A leucine on a strand of the target, with an arginine immediately after it, offered a hydrophobic foothold at a site rich in charged side chains. The target was a bacterial cold shock domain-containing protein, and the binder was a helical minibinder of 80 residues.

Target sequence: MFDAVVVSFDEARGDGLLRDDRGRDYYFHCVHIADGTRLIDAGALVSARRAVGLRGRDEATDVVKL

Starting binder sequence: SEATKEMERILKEEEPKLSAINLQVVKKYLDYVKQDDEWIEETKNSGLSEEEKEKEIKTLENMQLFTLEDVKEHIEYVHQ

Co-folded model of the target and the binder:
């Protein structure tokens, strides 16, 4: 698990970006928002797990609002 | 849903062609589309008005289409 902030969330796509304390971005799908709401605000503080995504990009799973 | 059927068809076609890691990623994205199917069913069975149900279902179907497009682009990229 790592700490991050939500940089953006696109409600129509159901996905967004997290940024960790080193400035690294992680894609996440709303399926992984642990509380099941499918929504999260930009600027929200979260913890998450690292995963490998499409074309080898950094992704996040298990996104827990702090 | 139509997106789920298309994703399953893509997975069957790509299974012998993709690396294990690329295949695992595609399976993860199929699970996203399947979760959207579950949310659509929950919406149909909810206490929302018919207008609210129709709007929410459309939103979820559009999310499935975005997921499907992302997978198609990935497969295109991998085969280059």
């Amino acid at each position: 698990m790592f700490d991050a902030v939500v940089v953006s969330f696109d409600e129509a796509r159901g996905d967004g970006l997290l940024r960790d304390d080193r400035g690294r971005d992680y894609y996440f799908h709303c399926v992984h928002i642990a509380d099941g709401t499918r929504l999260i605000d930009a600027g929200a503080l979260v913890s998450a797990r690292r995963a490998v995504g499409l074309r080898g990009r950094d992704e996040a799973t298990d996104v827990v609002k702090l | 849903s139509e997106a789920t059927k298309e994703m399953e068809r893509i997975l069957k076609e790509e299974e012998p062609k993709l690396s294990a890691i690329n295949l695992q990623v595609v399976k993860k994205y199929l699970d996203y589309v399947k979760q959207d199917d579950e949310w659509i069913e929950e919406t149909k069975n909810s206490g929302l008005s018919e207008e609210e149900k129709e709007k929410e279902i459309k939103t979820l179907e559009n999310m499935q289409l975005f997921t499907l497009e992302d997978v198609k682009e990935h497969i295109e990229y991998v085969h280059q």

Nothing here was measured: the structures were predicted, and every effect on binding was computed from a model's assessment of the interface. Each binder variant was compared with the parent sequence, meaning the best design up to that point.

The first mutation, p.Lys28Arg, replaced a helix 2 lysine that hydrogen-bonded to the backbone of target Val52 and formed a salt bridge with target Glu59. The variant ranked better and became the parent sequence. Arginine kept both interactions, and its broad guanidinium group may have spanned the two partners more comfortably.

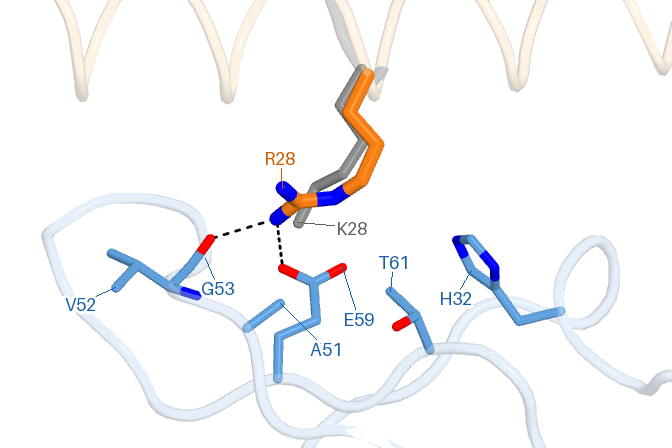
The p.Lys28Arg site near target Val52 and Glu59, with the old side chain gray, the new one orange and target residues blue. Throughout, dashed lines are the polar contacts of just the one model drawn; some don't hold up in repeat predictions, and the text doesn't count them.

In p.Tyr32Arg+p.Glu73Tyr, the outgoing helix 2 tyrosine lay against target His29, Val31 and His32, hydrogen-bonding to the last, while the helix 3 glutamate grazed target Arg55. Predicted affinity decreased sharply. The binder could not be placed reliably, leaving the two effects unresolved.

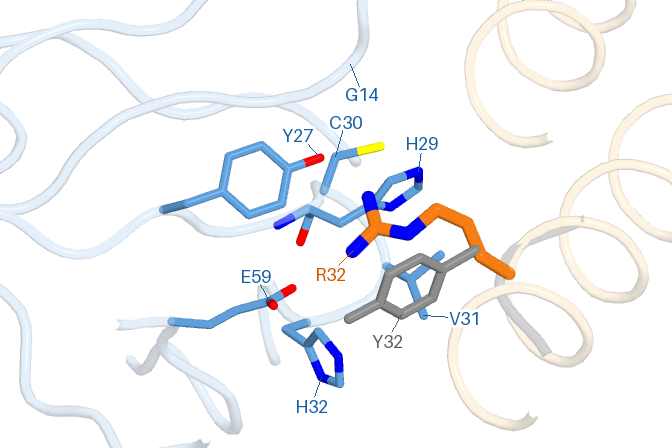
The p.Tyr32Arg mutation, overlaid on the earlier pose, near target His29, Val31 and His32.

Next, p.Arg28Lys+p.Tyr32Arg altered the same tyrosine and restored lysine opposite target Val52 and Glu59. The calculation strongly disfavored it, again finding no dependable binding mode. Only Arg32 distinguished this variant from the starting binder, suggesting that a long cation suited the target's histidines poorly.

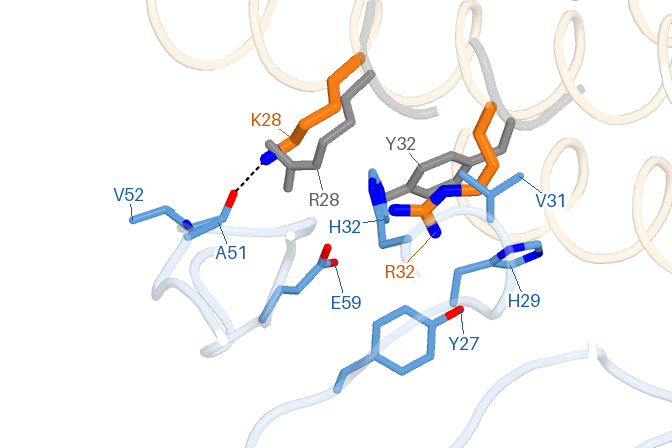
The p.Arg28Lys+p.Tyr32Arg pair with target His29, His32, Val52 and Glu59.

The pair p.Trp39Tyr+p.Phe66Ala changed a helix 2 tryptophan resting on target Cys30, Val31 and Arg38 and a helix 3 phenylalanine against target Arg13. It ranked far worse. Tyr39 retained target Arg38 and hydrogen-bonded to the target Gly36 backbone, but left the cysteine and valine, while Ala66 made no lasting contact. Lost packing at either position could have been responsible.

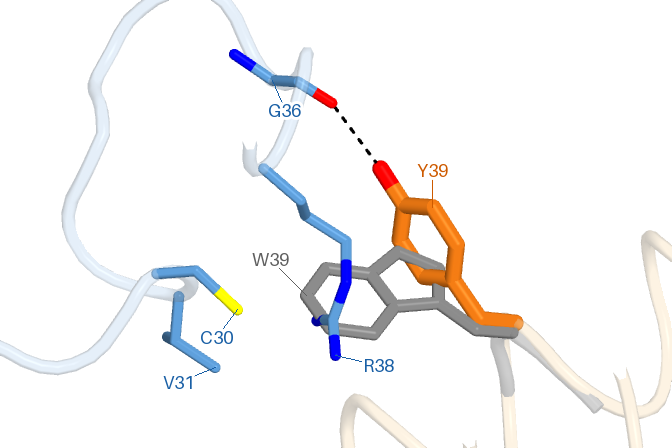
The p.Trp39Tyr site with target Cys30, Val31, Gly36 and Arg38.

With p.Asp36Trp, a helix 2 aspartate that had no regular target partner became a large aromatic. Predicted affinity fell steeply. The tryptophan reached target His29, a gain that did not explain the result; it may have crowded binder Tyr32, one helical turn away.

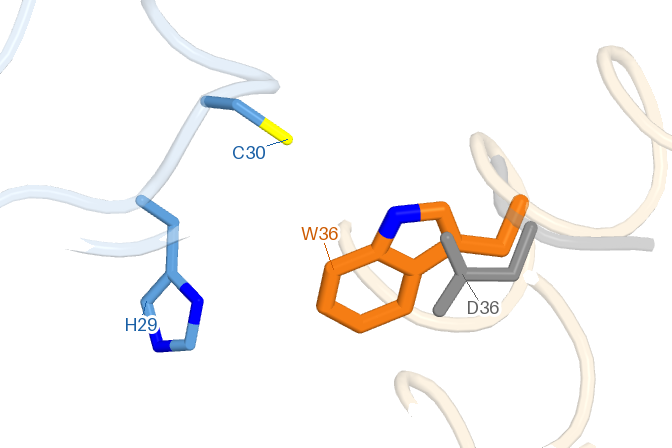
The p.Asp36Trp site beside target His29 and Cys30.

The variant p.Arg9Lys+p.Gln35Lys+p.Glu73Tyr spanned all three helices. Binder Arg9 had no stable target contact, Gln35 leaned on target Val31, and Glu73 skimmed target Arg55. The calculation favored the combination, and it was carried forward. Lys9 stayed unengaged and Lys35 kept the valine, while Tyr73 settled against target Arg55, which also gained a salt bridge to binder Asp70. Aromatic rings pack well against arginine, making Tyr73 a plausible but unproven contributor.

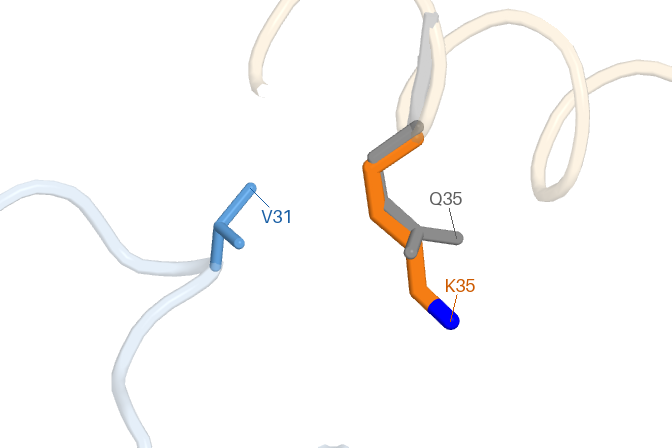
The p.Gln35Lys site next to target Val31.

In p.Tyr32Asp+p.Asp36Trp, the tyrosine covering target His29, Val31 and His32 changed along with its unengaged helix 2 neighbor. Predicted affinity increased, and both mutations were kept. Asp32 hydrogen-bonded to both histidines, and Trp36 spread over target His29, Cys30 and Val31. The smaller residue at 32 probably made room for a tryptophan that had fared badly beside tyrosine, a reason to judge neighboring positions together.

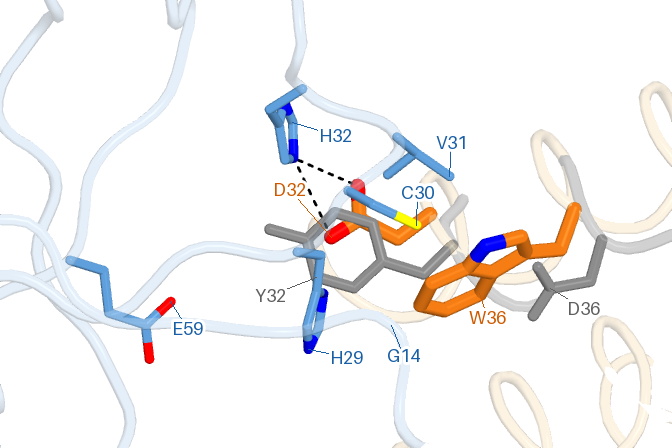
The p.Tyr32Asp+p.Asp36Trp pair facing target His29, Cys30, Val31 and His32.

Then p.Arg28Lys+p.Trp36Leu replaced that tryptophan and the arginine bridging target Val52 and Glu59. This variant ranked worse. Lys28 kept the salt bridge without the backbone hydrogen bond, and Leu36 no longer reached target Cys30. Charge and hydrophobicity were conserved, so size and shape probably mattered at one or both positions.

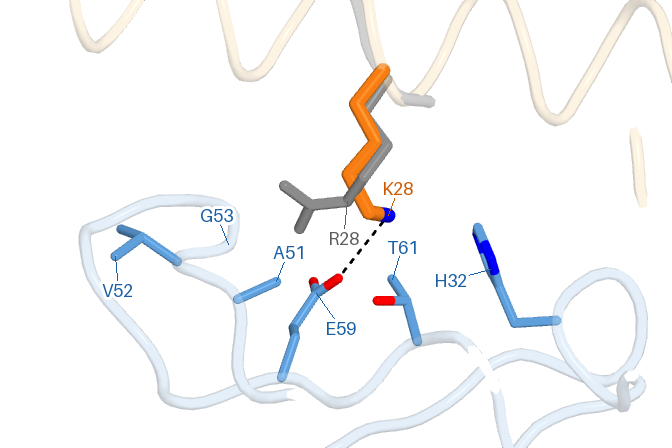
The p.Arg28Lys site near target Val52, Gly53 and Glu59.

Three charged residues changed in p.Arg28Glu+p.Glu42Asp+p.Asp70Tyr. On helix 2, Arg28 had paired with target Glu59 and Glu42 with target Arg38; on helix 3, Asp70 had touched target Leu54. The variant was expected to reduce affinity greatly and gave no trustworthy complex. Repulsion between binder Glu28 and target Glu59 was a reasonable suspect, though it was not isolated.

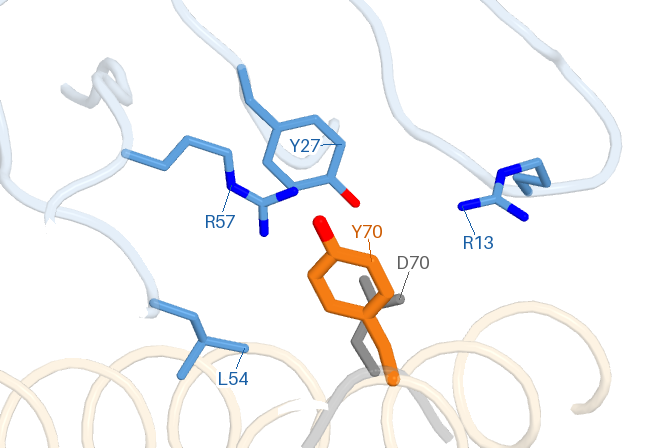
The p.Asp70Tyr mutation, overlaid on the earlier pose, near target Arg13, Leu54 and Arg57.

The single mutation p.Leu60Tyr replaced a helix 3 leucine that only brushed target Arg38. It was disfavored by the calculation. Tyr60 hydrogen-bonded to that arginine, but binder Trp39, Thr43 and Glu56 lost their polar links to it. The new bond apparently did not repay those losses.

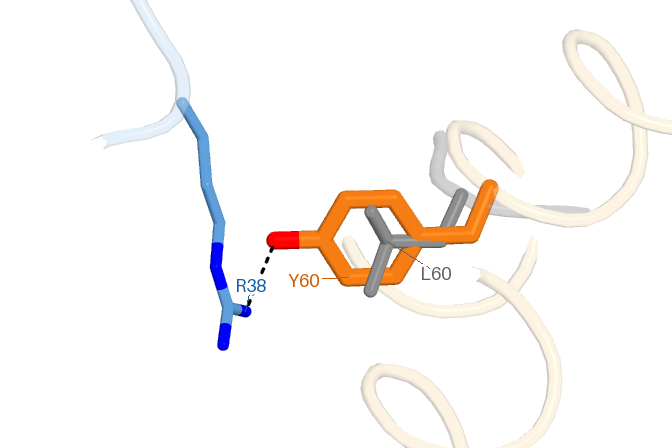
The p.Leu60Tyr site beside target Arg38.

In p.Glu54Ala+p.Leu60Tyr+p.Thr67Ala, the same mutation came with two more on helix 3, where Glu54 had no persistent target partner and Thr67 rested on target His29. Predicted affinity was essentially unchanged. Tyr60 made the same trade and Ala67 nearly lost the histidine, while added contacts around target Arg55 may have compensated. The parent sequence stayed.

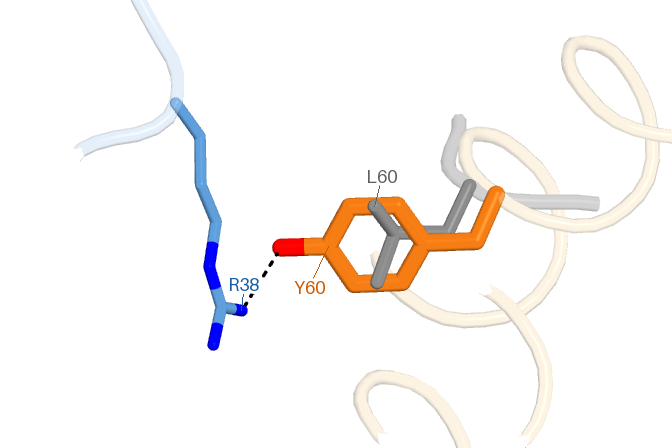
The p.Leu60Tyr mutation of the triple variant, with target Arg38.

Nearby on helix 3, p.Met63Trp replaced a methionine lying over target Arg13, Gly14 and Cys30. It ranked far worse. Trp63 hydrogen-bonded to the backbone of target Ala12 and Arg13 and reached target His29, but binder Tyr29 and Asp32 lost interactions with that histidine, and Trp36 left target Cys30. The rigid ring probably disturbed neighbors that flexible methionine had accommodated.

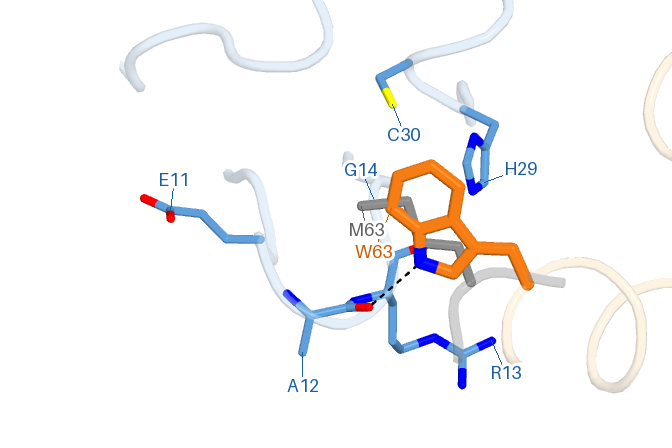
The p.Met63Trp site among target Ala12, Arg13, Gly14, His29 and Cys30.

The pair p.Leu60Tyr+p.Thr67Ala again changed the leucine near target Arg38 and the threonine against target His29. It was expected to enhance affinity and became the parent sequence. Tyr60 bonded to the arginine as before, while binder Val25, Asp70 and Val71 gained contacts with target Val52, Arg55 and Leu54, respectively. Since Tyr60 alone had ranked worse, trimming residue 67 helped in this setting, perhaps by letting the helices settle. The contacts did not explain why including p.Glu54Ala had cancelled the gain.

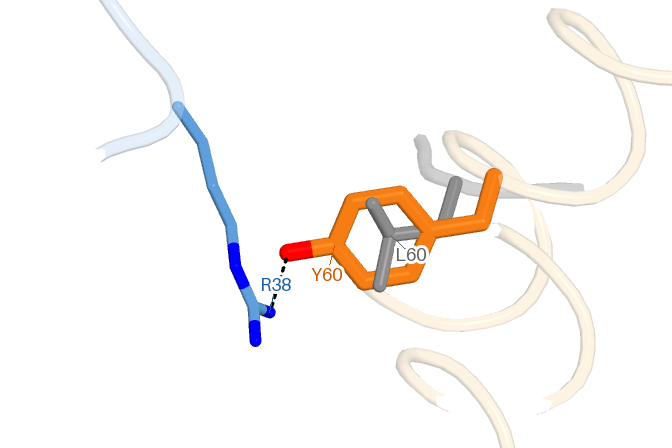
The p.Leu60Tyr mutation of the double variant, with target Arg38.

In p.Tyr29Asn+p.Asp70Trp, the helix 2 tyrosine had touched target His29 and Leu54 and hydrogen-bonded to target Arg57 and Glu59. The aspartate had met the same leucine and paired with target Arg55 and Arg57. Predicted affinity dropped sharply, and no reliable placement emerged. Either mutation could have broken this network of packing and polar bonds.

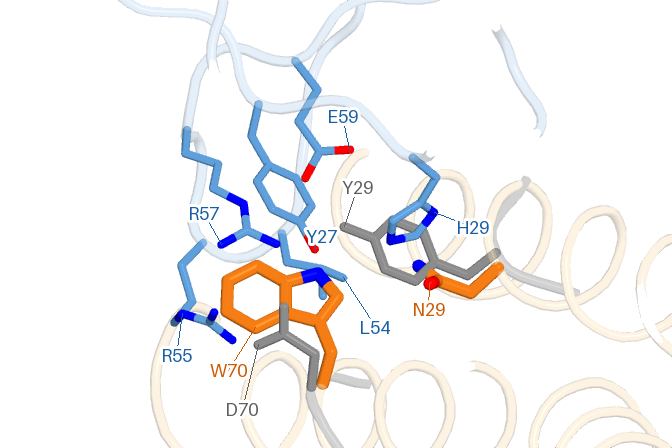
The p.Tyr29Asn+p.Asp70Trp pair, overlaid on the earlier pose, near target Leu54, Arg55, Arg57 and Glu59.

The variant p.Phe66Tyr+p.Tyr73Glu altered helix 3 rings that lay against target Arg13 and Arg55, respectively. It ranked about the same and was not retained. Tyr66 preserved its packing, and Glu73 formed a salt bridge with target Arg55 as binder Asp70 lost its own, possibly an even exchange.

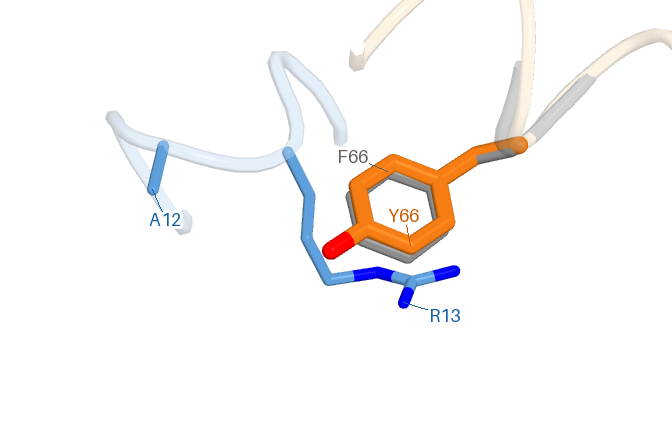
The p.Phe66Tyr site near target Ala12 and Arg13.

On helix 2, p.Val33Leu replaced a valine with no consistent target contact. The calculation favored it, and it was kept. Leu33 did not engage the target either, so contacts offered no explanation. Leucine's greater helix propensity, or better packing within the binder, may have helped.

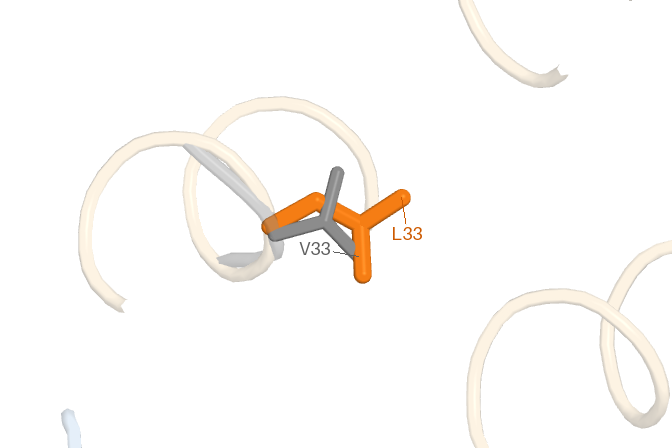
The p.Val33Leu site, with no target residue close enough to be drawn.

That variant was the best overall and ranked far better than the start. It carried p.Arg9Lys+p.Lys28Arg+p.Tyr32Asp+p.Val33Leu+p.Gln35Lys+p.Asp36Trp+p.Leu60Tyr+p.Thr67Ala+p.Glu73Tyr.

Final binder sequence: SEATKEMEKILKEEEPKLSAINLQVVKRYLDDLKKWDEWIEETKNSGLSEEEKEKEIKTYENMQLFALEDVKYHIEYVHQ

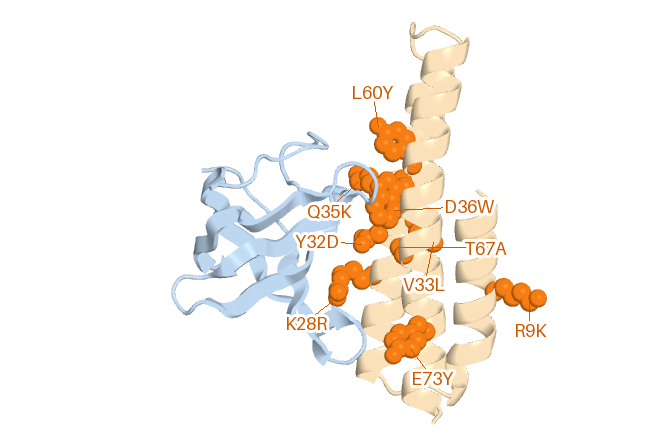
The final complex, with the target pale blue, the binder pale orange and side chains that differ from the start as orange spheres.

On binder helix 2, the predictions favored arginine at 28 for target Val52 and Glu59, and tyrosine at 29 to cover target Leu54 while bonding to its charged neighbors. They also favored a small hydrogen-bond acceptor at 32 for the target's histidines, together with tryptophans at 36 and 39 over target Cys30 and Val31, and leucine at the noncontacting position 33.

On helix 3, the preferred design had flexible methionine at 63, aspartate at 70 for target Arg55 and Arg57, and aromatic rings against target Arg13 and Arg55, with some latitude at 66 and 73. Tyrosine at 60, facing target Arg38, was favored only alongside alanine at 67.

The calculations argued against arginine at binder position 32, tryptophan at 63, and tryptophan at 36 while Tyr32 remained. Combinations that reversed the charge at 28, shrank the aromatics at 29, 39 or 66, or put a ring at 70 also fared badly, although individual blame remained uncertain. An added contact was worth judging by what happened to the contacts around it.